Designing a minibinder against ClpS

The target is ClpS from Prevotellaceae, an adapter protein that delivers substrates to the ATP-dependent Clp protease. The site is a mostly helical surface where a hydrophobic patch is bordered by polar and charged side chains.

Target sequence: MAQGQTAVKERQDLEIKKPKRYQVLLHNDDVTPMEFVVDILYTCFFKAAEESNAIMLKAHREGKASVGIYSYDVAKSKVEKARRKIDKAKYPLEFTIEPV

Starting binder, 85 residues: GLSPARRARRRHRARRRMLAMVRRFAGSLEGLPKARQRSFLEFAVRFLEFEIRQIAASPDGDSPGAREDIAEARRQIEELRRRLQ

The target's Met34, Val38, Met56 and Leu57 form the patch, with Glu35, Glu50, Asn53, His60 and Arg61 around it. The binder meets it with helix 1, helix 2 and the loop between them. All structures and outcomes here are model predictions, not experimental results. Each mutant carries one or more swaps in the binder and is compared with the template, the best design up to that point.

Q: What does Gly1Met do at the binder's N-terminus?

A: It is predicted to be neutral. Neither glycine nor methionine makes steady contact with the target from here.

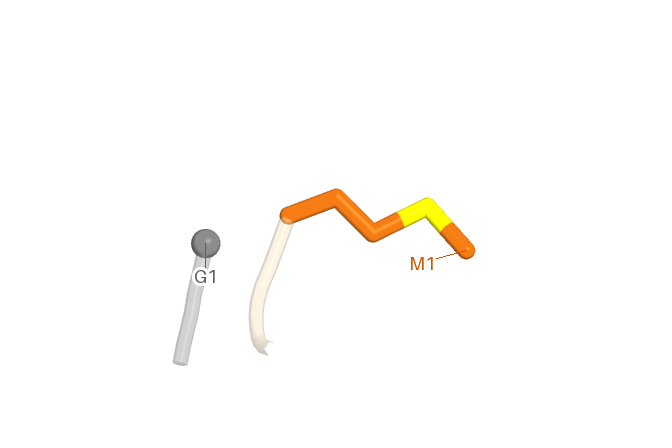
Gly1Met, with no target residue near enough to draw; close-ups show the old side chain in gray, the new one in orange and target residues in blue. The close-ups each come from a single predicted structure, whose polar contacts are dashed; a bond that most other predictions lack is treated as absent in the text.

Q: How does Leu29Glu fare in the loop?

A: Predicted binding is about unchanged. The leucine rests against target Arg61, and the glutamate forms a salt bridge with it instead. Binder Ser28 loses its backbone hydrogen bond to that arginine and Phe40 loses its packing there, which may offset the gain.

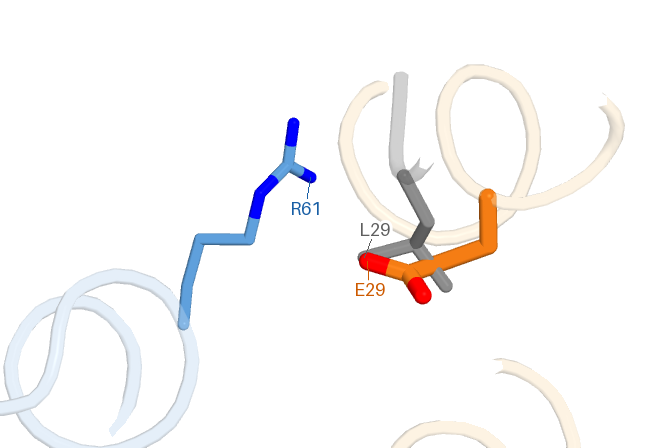
Leu29Glu with target Arg61.

Q: What about Phe43Leu with Glu51Pro, both in helix 2?

A: This mutant is expected to be a much weaker binder, and no reliable pose emerges. In the template, Phe43 covers the target's Met34, Met56, Leu57 and His60, while Glu51 hydrogen bonds to target Asn53. Leucine offers less surface, and proline gives up that bond and tends to disrupt helices, so either could be responsible.

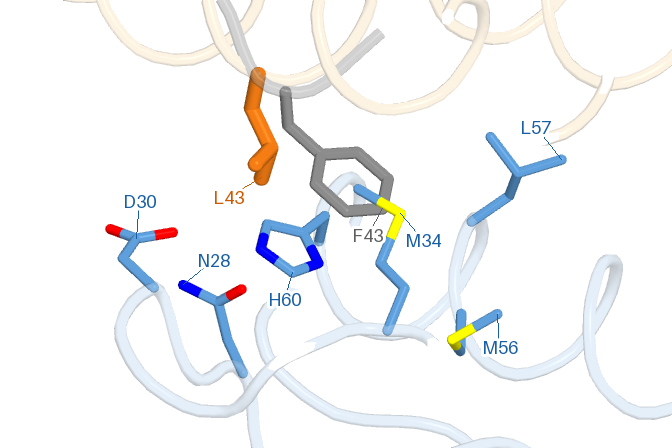
Phe43Leu laid onto the template's pose, with target residues including Met34, Met56, Leu57 and His60.

Q: What happens with Leu32Asn in the loop?

A: The swap is predicted to be neutral. Leucine only grazes target Arg61 and asparagine has no steady contact, so there seems to be little to lose.

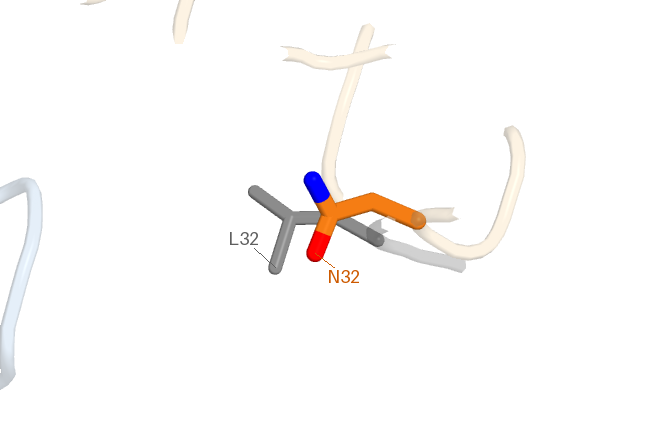
Leu32Asn, with the old binder laid onto the new pose and no target residue near enough to draw.

Q: And Gly1Met together with Phe25Glu in helix 1?

A: Binding is expected to stay about the same. Met1 again finds no steady partner. Phe25 lies across the target's Leu57, Lys58 and Arg61, whereas Glu25 packs only against Arg61 and adds a salt bridge to it. Binder Val22 also loses contact with target Leu57. The charge pair may roughly compensate for the lost packing.

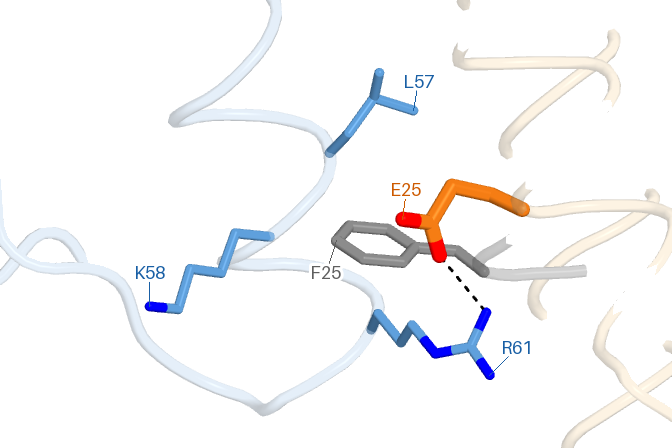
Phe25Glu with target Leu57, Lys58 and Arg61.

Q: How do Ser39Val and Phe50Glu fare in helix 2?

A: They are predicted to weaken binding sharply, leaving no dependable pose. Ser39 has no steady contact in the template, but Phe50 sits against target Met34 and Glu35. Replacing that ring with a negative charge beside Glu35 is the likelier problem, though the swaps are not separated.

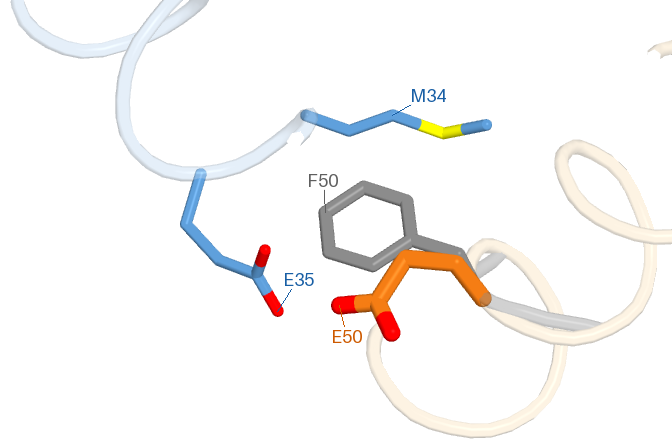
Phe50Glu laid onto the template's pose, with target Met34 and Glu35.

Q: What comes of Phe25Ile with Ser39Asn?

A: The pair is predicted to be neutral. Ile25 keeps the phenylalanine's contact with target Arg61 but not those with Leu57 and Lys58. Asn39 reaches target His60 with a hydrogen bond that the serine lacks. Position 25 evidently does not require a ring.

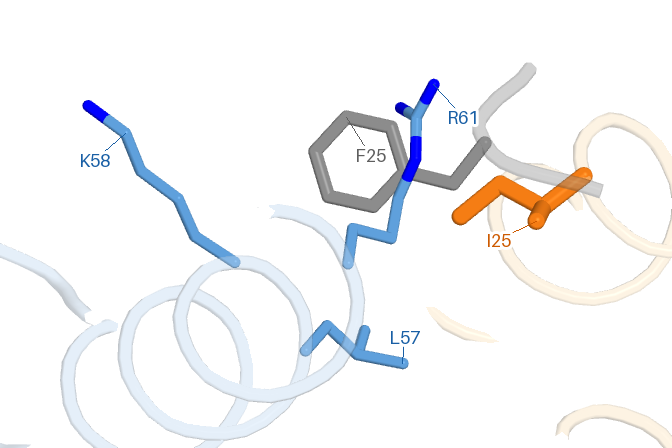
Phe25Ile with target Leu57, Lys58 and Arg61.

Q: What if Val22Phe in helix 1 accompanies Phe43Leu?

A: The combination is predicted to be strongly deleterious, with no trustworthy pose. Val22 touches target Leu57 in the template, and a bulky ring may crowd that spot. Shrinking Phe43 may also uncover the patch. Both mutants carrying Leu43 fare badly, which casts suspicion on it without isolating it.

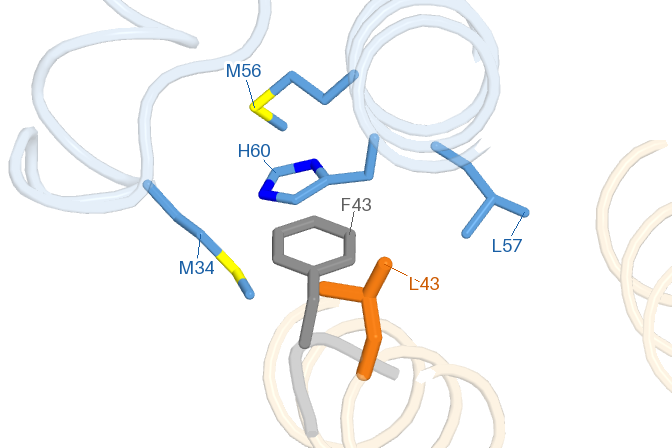
Phe43Leu with target Met34, Met56, Leu57 and His60.

Q: How does the loop take Leu29Tyr and Leu32Gln?

A: Little change in binding is expected. Tyrosine leans on target Arg61 as Leu29 does, and glutamine gives up the glancing contact of Leu32. Binder Arg15 gains a salt bridge to target Glu50, but Ser28 and Phe40 lose contacts with Arg61, so the changes may cancel.

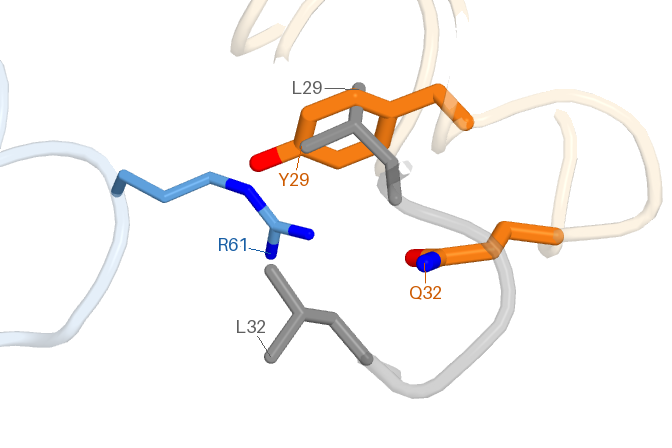
Leu29Tyr and Leu32Gln with target Arg61.

Q: What do Phe25Glu, Ser28Asp and Leu32Met do together?

A: They are predicted to strengthen binding, and this mutant becomes the template. All three engage target Arg61. Glu25 trades the ring's broader packing for a salt bridge and a backbone hydrogen bond, while still lying against the arginine. Asp28 keeps the serine's backbone hydrogen bond and adds a salt bridge, and Met32 packs where leucine only brushed past.

Arginine has a charged tip on a hydrocarbon stem, so acids plus a flexible nonpolar neighbor plausibly suit it. Glu25 brought no predicted gain earlier, and the credit here belongs to the set.

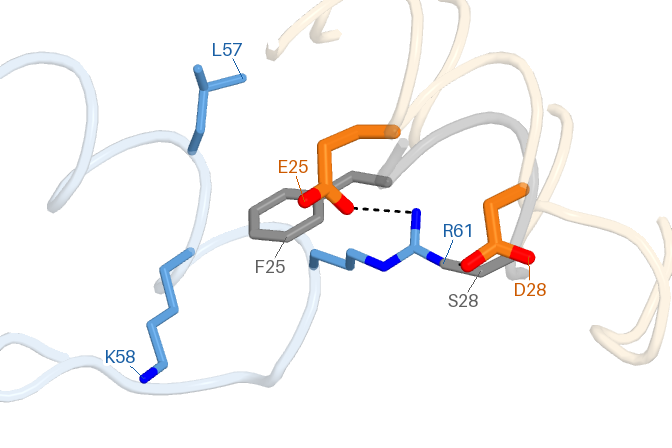
Phe25Glu and Ser28Asp with target Leu57, Lys58 and Arg61.

Q: What is the effect of Ala44Leu in helix 2 with Glu78Ala in helix 3?

A: The result is expected to be a stronger binder, and both swaps carry forward. Leu44 reaches target Leu57, which alanine does not steadily touch, although Glu25 loses its packing against target Arg61. Position 78 has no steady contact either way. Extra hydrophobic cover may help, but an effect of Ala78 on the binder's own fold cannot be excluded.

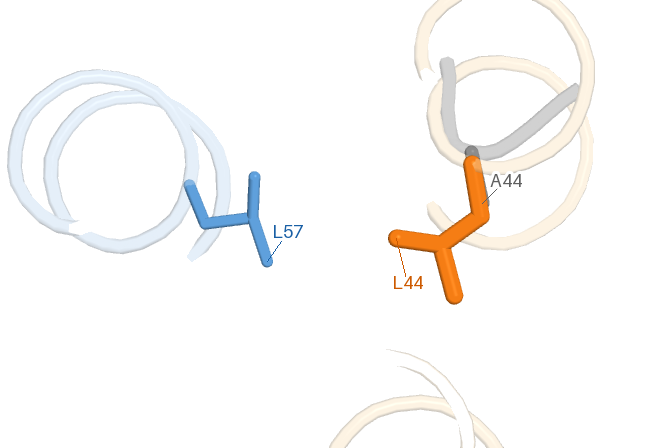
Ala44Leu with target Leu57.

Q: How about Ala14Ile in helix 1 with Leu29Tyr?

A: These swaps are predicted to weaken binding, so the template stays. Ile14 presses on target Glu50, which alanine only skims, and Tyr29 loses the leucine's faint contact with target Arg61. Leu44 also comes away from target Leu57. That loss may matter, but the contacts give no clear explanation.

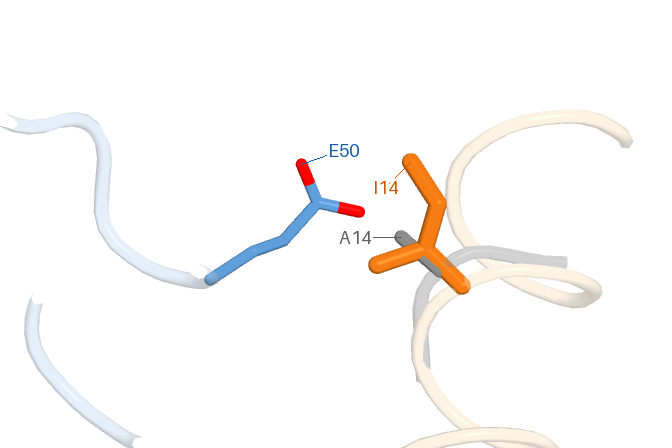
Ala14Ile with target Glu50.

Q: What follows from Met32Arg, Phe47Leu and Phe50Lys?

A: A far weaker binder is expected, with no convincing pose. In the template, Met32 lies against target Arg61, Phe47 against the target's Met34, Asn53 and Leu57, and Phe50 against its Met34, Glu35 and Val38. The mutant removes two rings from the patch and puts a positive charge near Arg61, and any of these changes could contribute.

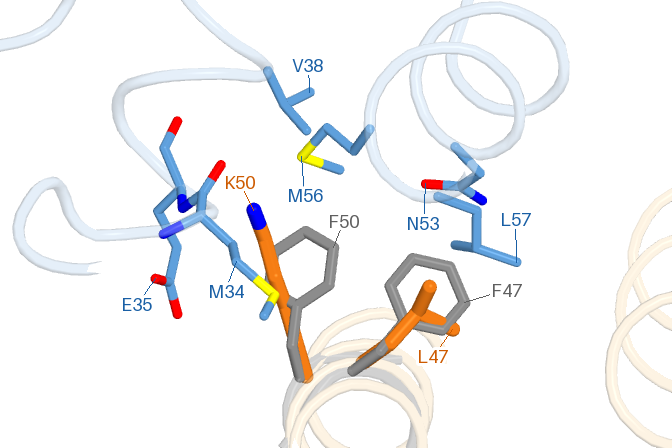
Phe50Lys and Phe47Leu laid onto the template's pose, with target residues including Met34, Glu35, Val38 and Leu57.

Q: What does Glu51Asn do in helix 2?

A: It is predicted to be beneficial and joins the template. Both side chains hydrogen bond to target Asn53, but asparagine is shorter and uncharged. Binder Ala14, Met18 and Glu25 now pack against the target's Glu50, Asn53 and Arg61, respectively, while Leu44 leaves Leu57. The smaller amide may let helix 1 settle more snugly.

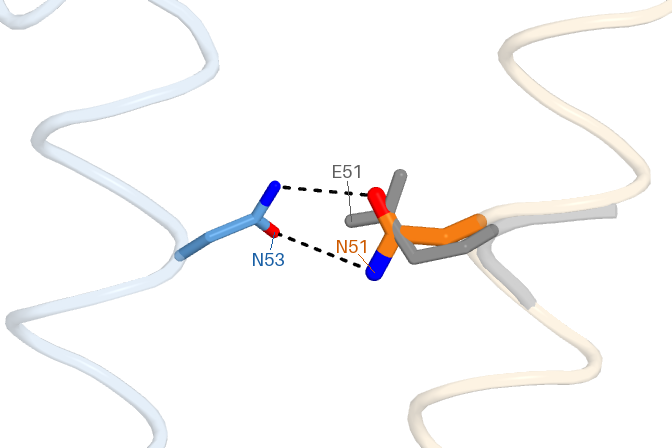
Glu51Asn with target Asn53.

Q: How does Leu29Phe fare alongside Phe50Lys?

A: The pair is predicted to weaken binding greatly. Phe29 makes fuller contact with target Arg61 than leucine does. Lys50 keeps the ring's contact with target Met34 but loses Glu35 and Val38, forming no salt bridge. Helix 2 gains contacts elsewhere while helix 1 loses some. Every mutant with a charge at binder position 50 fares badly, suggesting a need for a hydrophobic group, though each carries other swaps.

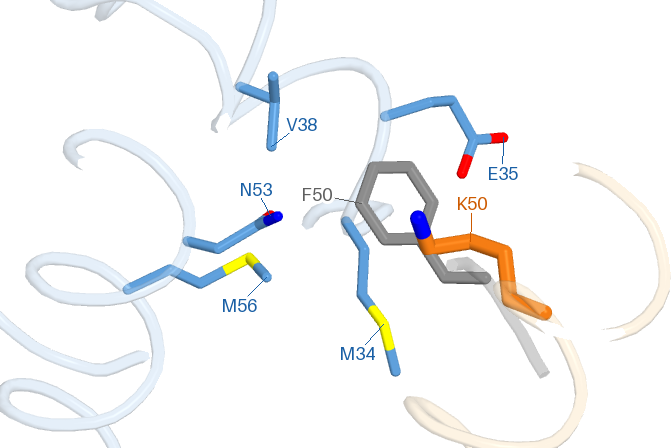
Phe50Lys with target residues including Met34, Glu35 and Val38.

Q: What about Met21Ile in helix 1 with Asp28Asn?

A: The predicted effect is neutral. Met21 rests on target Ala54 and Leu57, while isoleucine only grazes Leu57. Asn28 keeps the backbone hydrogen bond to target Arg61, and since Asp28 has no salt bridge in this template, its charge may be dispensable. A new salt bridge from binder Arg46 to target Asp30 may offset the lost packing.

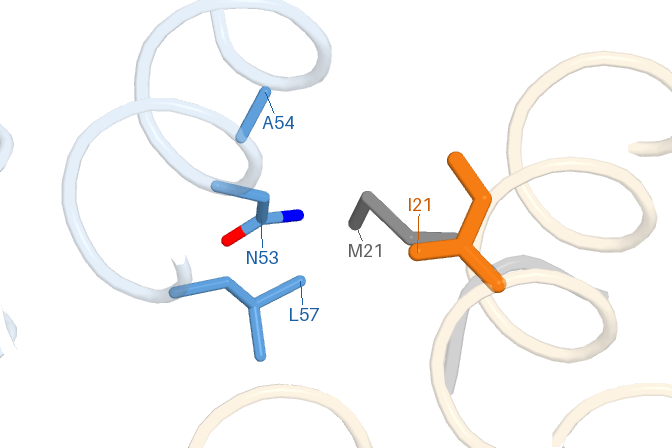
Met21Ile with target Asn53, Ala54 and Leu57.

Q: What happens with Phe43Ser and Phe47Met?

A: They are predicted to be highly deleterious, and the pose shifts. Ser43 still touches target Met34 and hydrogen bonds to Glu35, but loses the ring's contacts with Leu57 and His60. Met47 keeps the phenylalanine's partners and adds target Val38. Binder Met32, Arg36 and Phe40 all let go of target Arg61, suggesting that the rings help hold the whole binder in register.

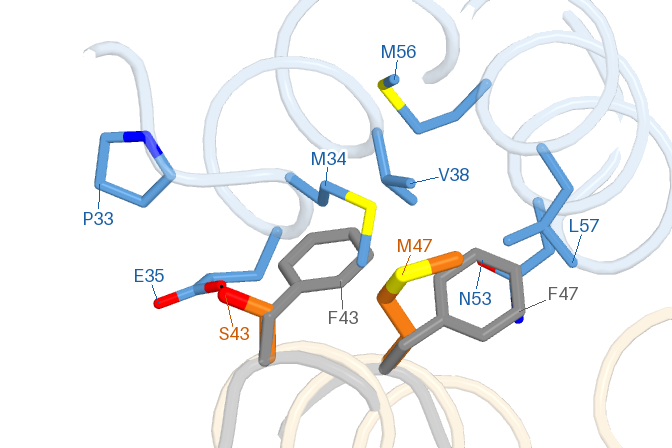
Phe47Met and Phe43Ser, with the old binder laid onto the new pose and target residues including Met34, Glu35, Val38 and Leu57.

The best design overall carries Phe25Glu, Ser28Asp, Leu32Met, Ala44Leu, Glu51Asn and Glu78Ala. It is expected to be a much stronger binder than the start, and its interface is modelled with confidence.

Final sequence: GLSPARRARRRHRARRRMLAMVRREAGDLEGMPKARQRSFLEFLVRFLEFNIRQIAASPDGDSPGAREDIAEARRQIAELRRRLQ

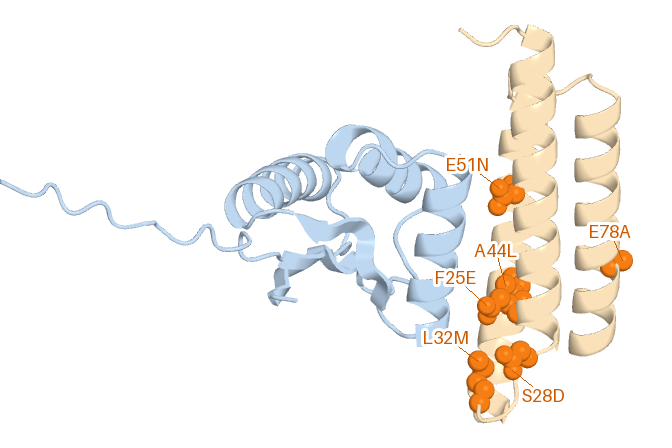
The final complex, with the target in pale blue, the binder in pale orange and side chains that differ from the start as orange spheres.

The predictions favor large aromatic side chains at binder positions 43, 47 and 50, covering the target's Met34, Val38 and Leu57. Around target Arg61, they favor Glu25, Asp28 and Met32 as a group, supported by binder Arg36 and Phe40. A short amide at position 51 suits target Asn53. At the rim, binder Arg17 and Arg53 pair with the target's Glu50 and Glu35, though neither arginine is tested by a swap. Leu44 and Ala78 are favored as a pair, despite making no steady contact in the final model.

The main things to avoid are smaller or charged replacements for the three central phenylalanines. Those swaps always come with others, but every mutant containing one is predicted to bind far more weakly.